# Substitutions in a minibinder against lysine 2,3-aminomutase

An arginine in a loop of lysine 2,3-aminomutase, from Gammaproteobacteria, placed a positive charge beside a patch of valines and isoleucines. This was the target site for an 88-residue minibinder. All structures and binding effects described here came from calculation, not experiment.

Target sequence: MTGACAVHCRYCFRRHFPYQENLPKNEDWLNIKNYIEANPNINEIILSGGDPLTLSNRKLALWLERLSSLKQIQILRIHSRVPIVIPNRIDEQLISLLKNSRLRIVLVVHSNHASELDDFTCSKLLQLSDHHITVLNQAVLLKGVNDSAQTLIDLSYRLFEARVMPYYLHVLDKVKGAQHFDLESSKIDDIYRDVLANLPGYLVPKLVREIAGEKNKTPLFGATTF

Starting binder: MEYFQKLTKKEVRAIIEKQLKEYDSNPKFKKNPVLKLLAKEMRKYLKELDDHGDDEFVSPAALERARVFDLLWYIFQEALSKGFDDSF

Modelled complex:
Amino acid sequence: MTGACAVHCRYCFRRHFPYQENLPKNEDWLNIKNYIEANPNINEIILSGGDPLTLSNRKLALWLERLSSLKQIQILRIHSRVPIVIPNRIDEQLISLLKNSRLRIVLVVHSNHASELDDFTCSKLLQLSDHHITVLNQAVLLKGVNDSAQTLIDLSYRLFEARVMPYYLHVLDKVKGAQHFDLESSKIDDIYRDVLANLPGYLVPKLVREIAGEKNKTPLFGATTF
Amino acid sequence: MEYFQKLTKKEVRAIIEKQLKEYDSNPKFKKNPVLKLLAKEMRKYLKELDDHGDDEFVSPAALERARVFDLLWYIFQEALSKGFDDSF
Repeated sequence: MTGACAVHCRYCFRRHFPYQENLPKNEDWLNIKNYIEANPNINEIILSGGDPLTLSNRKLALWLERLSSLKQIQILRIHSRVPIVIPNRIDEQLISLLKNSRLRIVLVVHSNHASELDDFTCSKLLQLSDHHITVLNQAVLLKGVNDSAQTLIDLSYRLFEARVMPYYLHVLDKVKGAQHFDLESSKIDDIYRDVLANLPGYLVPKLVREIAGEKNKTPLFGATTF
Repeated sequence: MEYFQKLTKKEVRAIIEKQLKEYDSNPKFKKNPVLKLLAKEMRKYLKELDDHGDDEFVSPAALERARVFDLLWYIFQEALSKGFDDSF
């Protein structure tokens, strides 16, 4: 697997078109298509940004059809905060769109704490797994929210009850206005060491660091950043 | 709503109630199926907030949830108010 392309407001991670940070437009499709075709190593598309599940099922179906027409693409990864905060967004039509695609779908949800995963939310996430849709979780290490090993351990087990596997645990670097969520590096190491000691390996999220001021603070084209 | 800000229950309630009032007053918002679901979750969140003193800070976990609602609201409001072809 040689690379992935992040396709959301196609330049929000590159800062070329700040006014296009939200949702992709129809005009963006031709640019995305040309870029992918010019780079035959790309075999994964990442829908991110704006949040892609704010699109209606009709709009999402259009984008799935377009991306499926690119024969070099085998994997579609969708990054969304919507399933956790709006679990009813996972409806029969969405599940049908995802399960019937020729692309292998990976849905990356965003939960930072087990309390976000009530029984109804878990039941909706399980419906995705019941239809062979891969669901992963990413989280951000946030002071006062999940800055203890036990909280992160509880989150991993709660996710697993919903058949959601932990993926990344992002550490925010020092950025202006971020002081309330900053953790000292030694505390982060202590927390993560305890997580490693107390979870089976497949339930340990991968610790990653967001690089301040870089275009790749959004994990954009196949490579994640530290 | 700023990512790193502490807010009281009164302040969070006021923000979400204003967003819901705008939602309720605009027929275009009510036609959007995903925005309708967001509004429903925002009302549920307000009910969960209403037990106790308004001057208390919202817990960091509850504030994170409100911040995500605010982000999603901003995405919808901007797209629909600009007349984008976004019956999402």

That arginine, target Arg81, formed a salt bridge with Glu64 in the binder's fourth helix. Further along the helix, Val68 and Leu72 lay against target Val85 and Val82, while Leu37 and Leu38 in the third helix met target Ile86. Each step was compared with the template, meaning the best design so far. All substitutions were in the binder.

Step 1. With L71R and I75A, the binder was predicted to bind more weakly. Leu71 had only grazed target Arg81, and the new arginine pressed against it, bringing like charges together. Ala75 still reached target Gly50, but with less nonpolar surface than isoleucine. Either repulsion or poorer packing could have been responsible, and the starting design remained the template.

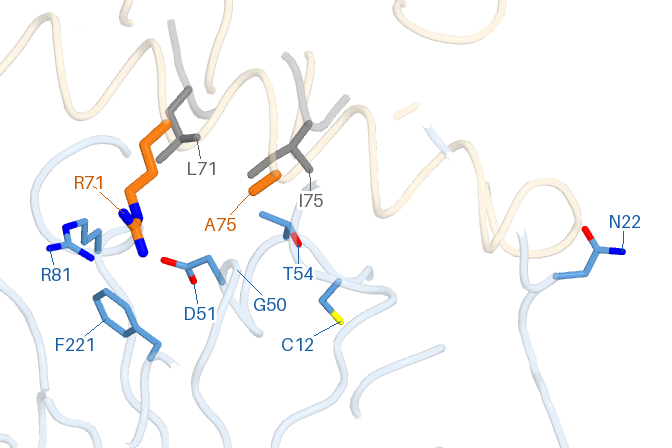
L71R and I75A near target Gly50, Thr54 and Arg81, with old side chains gray, new ones orange and target residues blue. Only one of the repeated predictions is pictured each time, with dashes for its possible hydrogen bonds; the text follows the consensus of the predictions, so the two can differ.

Step 2. E64N and R65K together left predicted affinity about the same. Asn64 gave up the glutamate's salt bridge to target Arg81 and hydrogen bond to Asn112, bonding instead to target Glu116. Lys65 settled against target Val85, and binder Arg67 no longer lay close to Arg81. These gains may have offset the lost bridge. Neither substitution was kept.

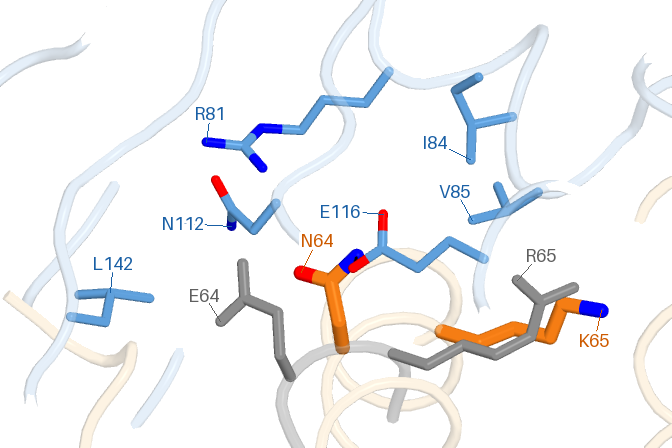
E64N and R65K with target Arg81, Val85, Asn112 and Glu116.

Step 3. The calculation was indifferent to F84L. In the binder's C-terminal loop, Phe84 had rested on target Lys25, whereas leucine lay against target Tyr19 and Asn22. This loop position apparently could trade partners and did not need an aromatic ring. The template stayed as it was.

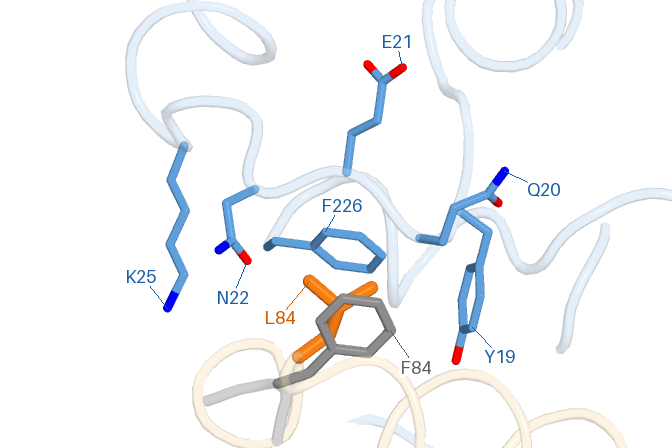
F84L beside target Tyr19, Asn22 and Lys25.

Step 4. The pair L38E and R65K made the binder far less likely to bind, by the model. No reliable arrangement of the complex emerged, so the new contacts could not be read. Leu38 had covered target Ile86, where a carboxylate would pay to shed its water and gain little back. Since R65K had been tolerated in step 2, L38E was the likelier cause. Both were discarded.

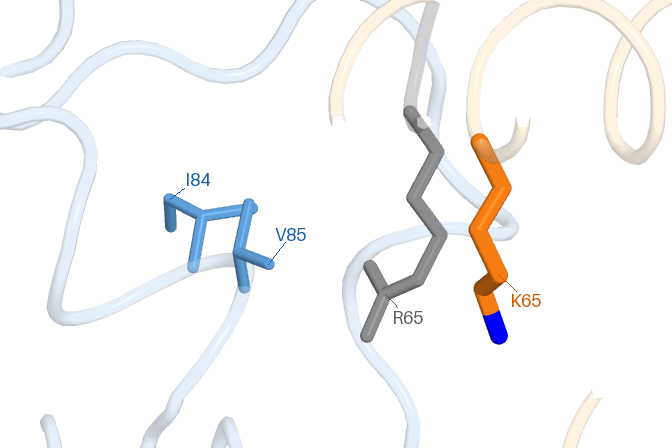
R65K near target Ile84 and Val85.

Step 5. Predicted affinity fell sharply with L37K, which was rejected. Leu37 had fitted against target Ile86, Asn88 and Arg89. Lysine kept the first two but lost Arg89, and the binder shifted. A positive charge was probably a poor replacement for a branched hydrocarbon between an isoleucine and an arginine.

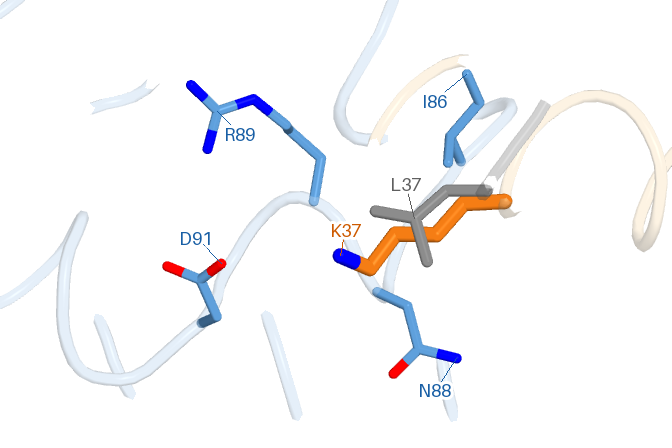
L37K among target Ile86, Asn88 and Arg89.

Step 6. L37M combined with A61R was disfavored by the calculation. Met37 retained the leucine's partners. Arg61, replacing an alanine with no steady contact, reached target His113 and Val145 and hydrogen-bonded to Ser115. However, binder Tyr3 left target Leu142 and binder Val34 left target Thr54. The new contacts may not have repaid this repositioning, but the two substitutions could not be judged separately, and both were dropped.

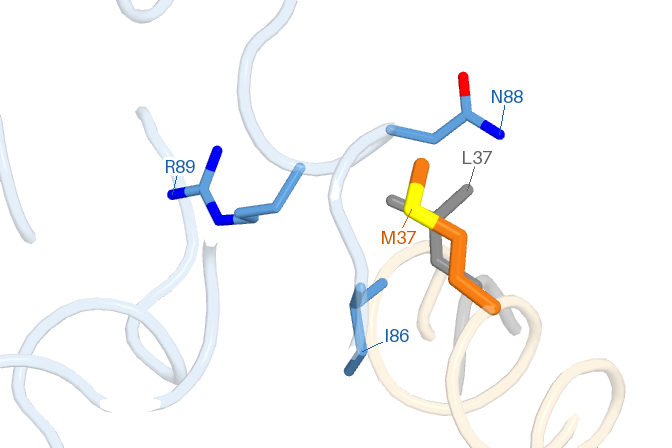
L37M against target Ile86, Asn88 and Arg89.

Step 7. The binder carrying A61L was predicted to bind more tightly. Leucine extended from the fourth helix to target His113 and Glu116, which alanine had not steadily reached. It probably helped by covering the histidine ring and the glutamate's carbon chain without adding charge. Although binder Phe88 lost a backbone hydrogen bond to target Ser56, this design became the template.

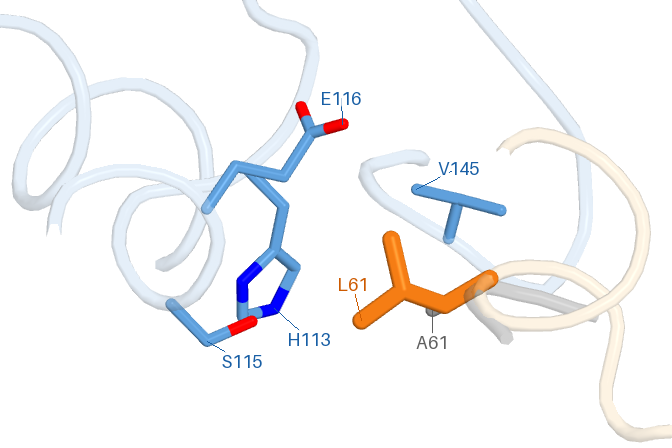
A61L next to target His113 and Glu116.

Step 8. L71F and E78D made no appreciable difference to predicted binding. Phe71 lay against target Gly50, where the leucine had merely brushed Arg81. The shorter Asp78 withdrew from target Glu21, whose like charge had been close to Glu78. Both changes looked chemically reasonable, so the contacts did not explain the lack of gain. Neither was retained.

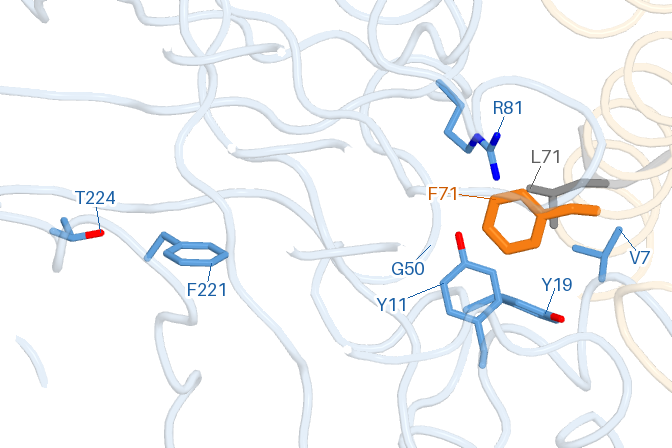
L71F near target Tyr19, Gly50 and Arg81.

Step 9. After P33V and S87Q, the binder was about as likely to bind, by the model. Position 33, in the third helix, had no steady target contact with either residue. Ser87 had skimmed target Ser56 and Lys59, and glutamine skimmed Leu23 and Leu55 instead. Both positions seemed too peripheral to matter much, and the template was unchanged.

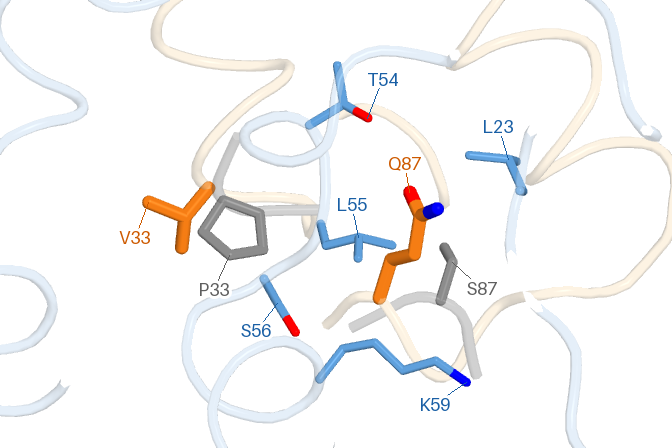
P33V and S87Q, with target Leu23, Leu55, Ser56 and Lys59.

Step 10. Predicted affinity rose with E2A and D85L. Neither loop position touched the target steadily, before or after. The binder did settle differently, with Phe88 gaining contact with target Thr54 and Leu55 and a backbone-to-backbone hydrogen bond with Ser56. Removing two negative charges may have helped seat the tail indirectly, though neither substitution could be credited alone. Both joined A61L in the new template.

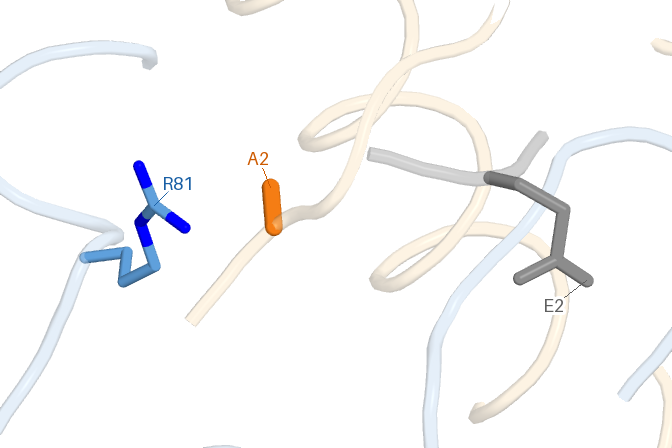
E2A with target Arg81, the old binder superimposed on the new pose.

Step 11. F69L was expected to hurt binding. In the fourth helix, leucine made firmer contact with target Val85 than phenylalanine had, yet binder Phe88 came away from target Leu55. The local contact did not account for the decline; perhaps the ring supported the binder's own structure. Phe69 was kept.

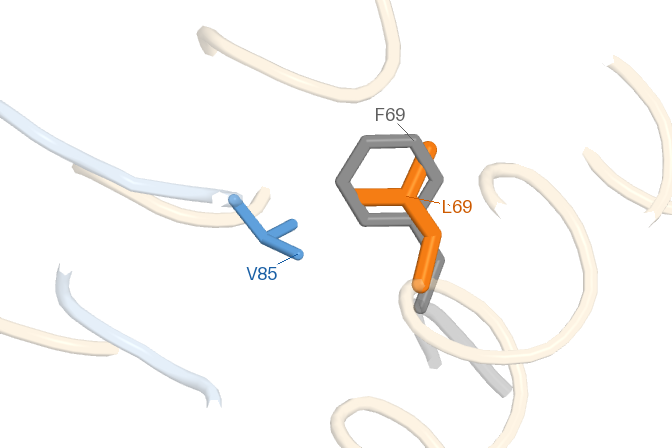
F69L beside target Val85.

Step 12. E64N with L72M was strongly disfavored by the calculation. Asn64 lost the salt bridge to target Arg81. Leu72 had sat against target Asp51 and Val82, but methionine made only glancing contacts, and binder Leu61 slipped off target Glu116. Because E64N had been tolerated in step 2, suspicion fell on L72M, or on loosening both sites at once. The template stood.

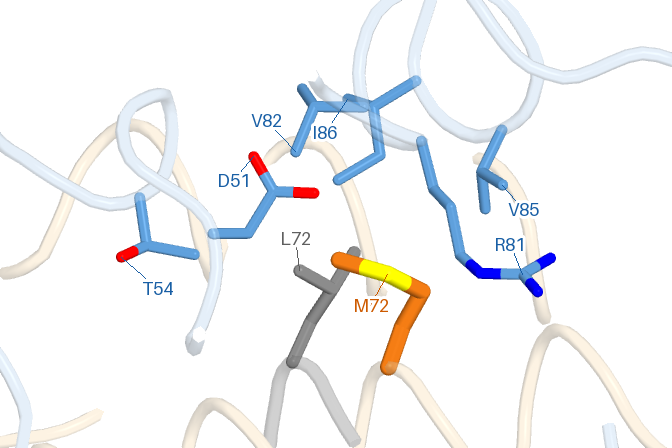
L72M among target Asp51, Arg81, Val82 and Val85.

Step 13. Predicted affinity held roughly level with D86S and S87D. Position 86 stayed at the fringe of target Arg58 and Lys59, while Asp87 formed a salt bridge with target Lys25. Binder Ile75 meanwhile lost target Thr54. An exposed salt bridge competes with water and may have added little here. The pair was not carried forward.

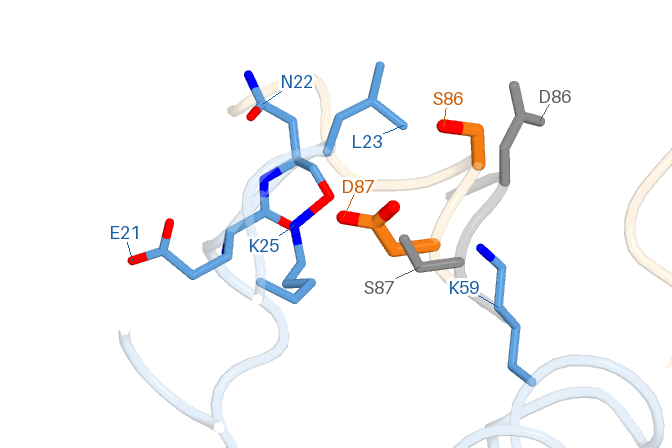
D86S and S87D near target Lys25 and Lys59.

Step 14. V68G and F84L left the binder less likely to bind, by the model. Val68 had lain against target Arg81 and Val85, and glycine scarcely reached Val85. Leu84 met target Lys25, whereas this template's Phe84 met Gln20 and Glu21. F84L alone had been neutral on the earlier template, pointing to glycine, which removes packing surface and tends to destabilize helices. Both were set aside.

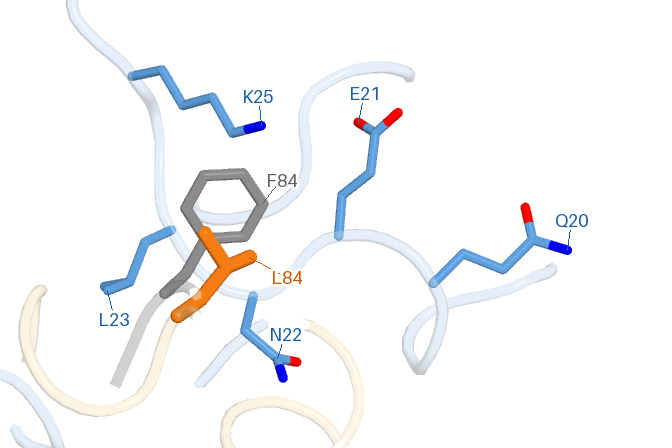
F84L beside target Gln20, Glu21 and Lys25.

Step 15. With E64N and S87D, predicted binding was essentially unchanged. The salt bridge to target Arg81 again disappeared, and this time Asp87 formed none with target Lys25. Binder Phe88 traded target Leu55 for Leu23 and lost its backbone pairing with Ser56. The result suggested that the Glu64 bridge was dispensable, at least with Leu72 in place. The template was retained.

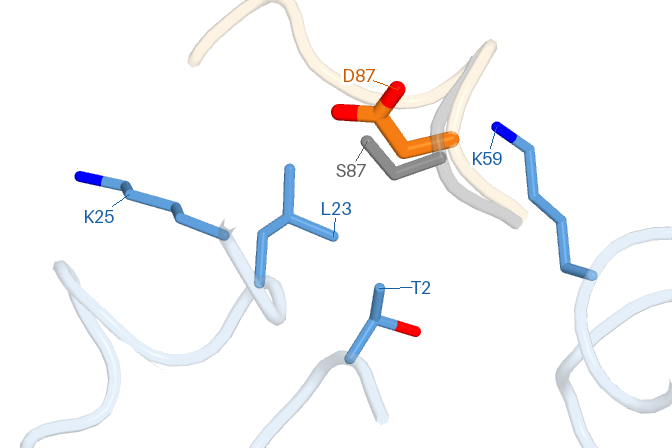
S87D with target Thr2, Leu23, Lys25 and Lys59.

Step 16. The V34I variant was predicted to bind more weakly and was not adopted. Isoleucine touched target Thr54 and Arg89, just as valine had. But the binder shifted, Arg65 lost its hydrogen bond to the backbone of target Val85, and Phe88 lost its hold on target Leu55 and its backbone pairing with Ser56. The extra carbon may have crowded an already snug fit.

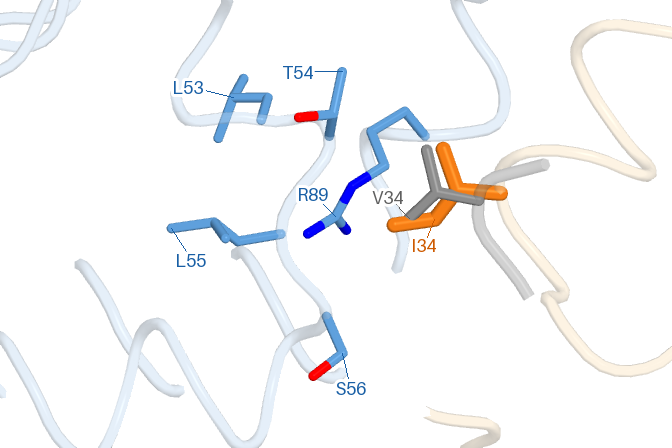
V34I near target Thr54 and Arg89.

Step 17. S87F was neither favored nor disfavored by the calculation. Like serine, phenylalanine only brushed target Leu55 and Lys59, adding a light touch on Tyr11. The ring apparently found no pocket to fill, and Ser87 stayed.

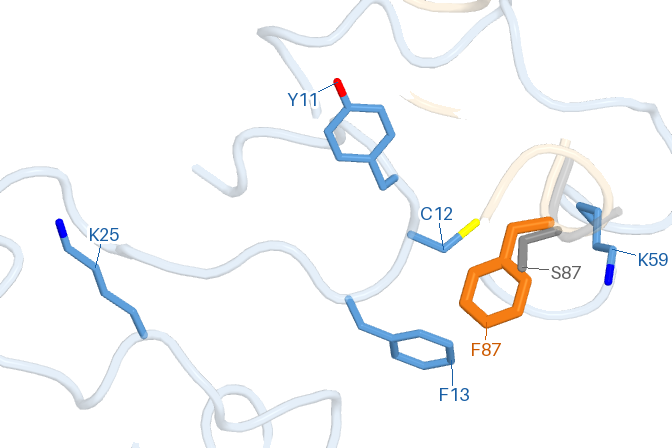
S87F near target Tyr11 and Lys59.

The best design was the template from step 10. It carried E2A, A61L and D85L, had a confidently modelled interface, and was predicted to bind more tightly than the starting design.

Final binder: MAYFQKLTKKEVRAIIEKQLKEYDSNPKFKKNPVLKLLAKEMRKYLKELDDHGDDEFVSPLALERARVFDLLWYIFQEALSKGFLDSF

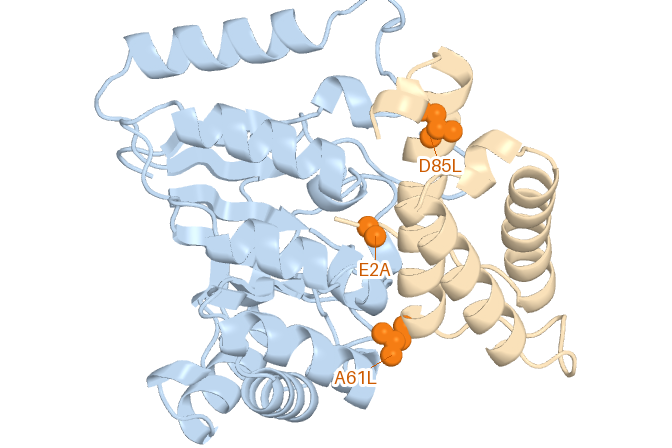
The final complex, with the target pale blue, the binder pale orange and the side chains that differ from the start as orange spheres.

For this target, the predictions favored a closely fitted, nonpolar face. The clearest evidence, from single substitutions, supported leucine at binder position 37 against target Ile86, Asn88 and Arg89, leucine at 61 against target His113 and Glu116, valine at 34 against target Thr54, and phenylalanine at 69. Paired substitutions suggested also keeping Leu38 on target Ile86, Val68 on target Arg81 and Val85, Leu72 on target Asp51 and Val82, and possibly Ile75 on target Gly50 and Thr54.

At the edges, the calculation favored uncharged residues at binder positions 2 and 85, tested only together, in a design that seated Phe88 along target Thr54 to Ser56. Position 87 tolerated varied side chains, and the conspicuous salt bridge from Glu64 to target Arg81 appeared optional. The predictions argued against charges beside target Ile86, extra bulk at binder position 34, and probably glycine at 68 or another positive charge next to target Arg81.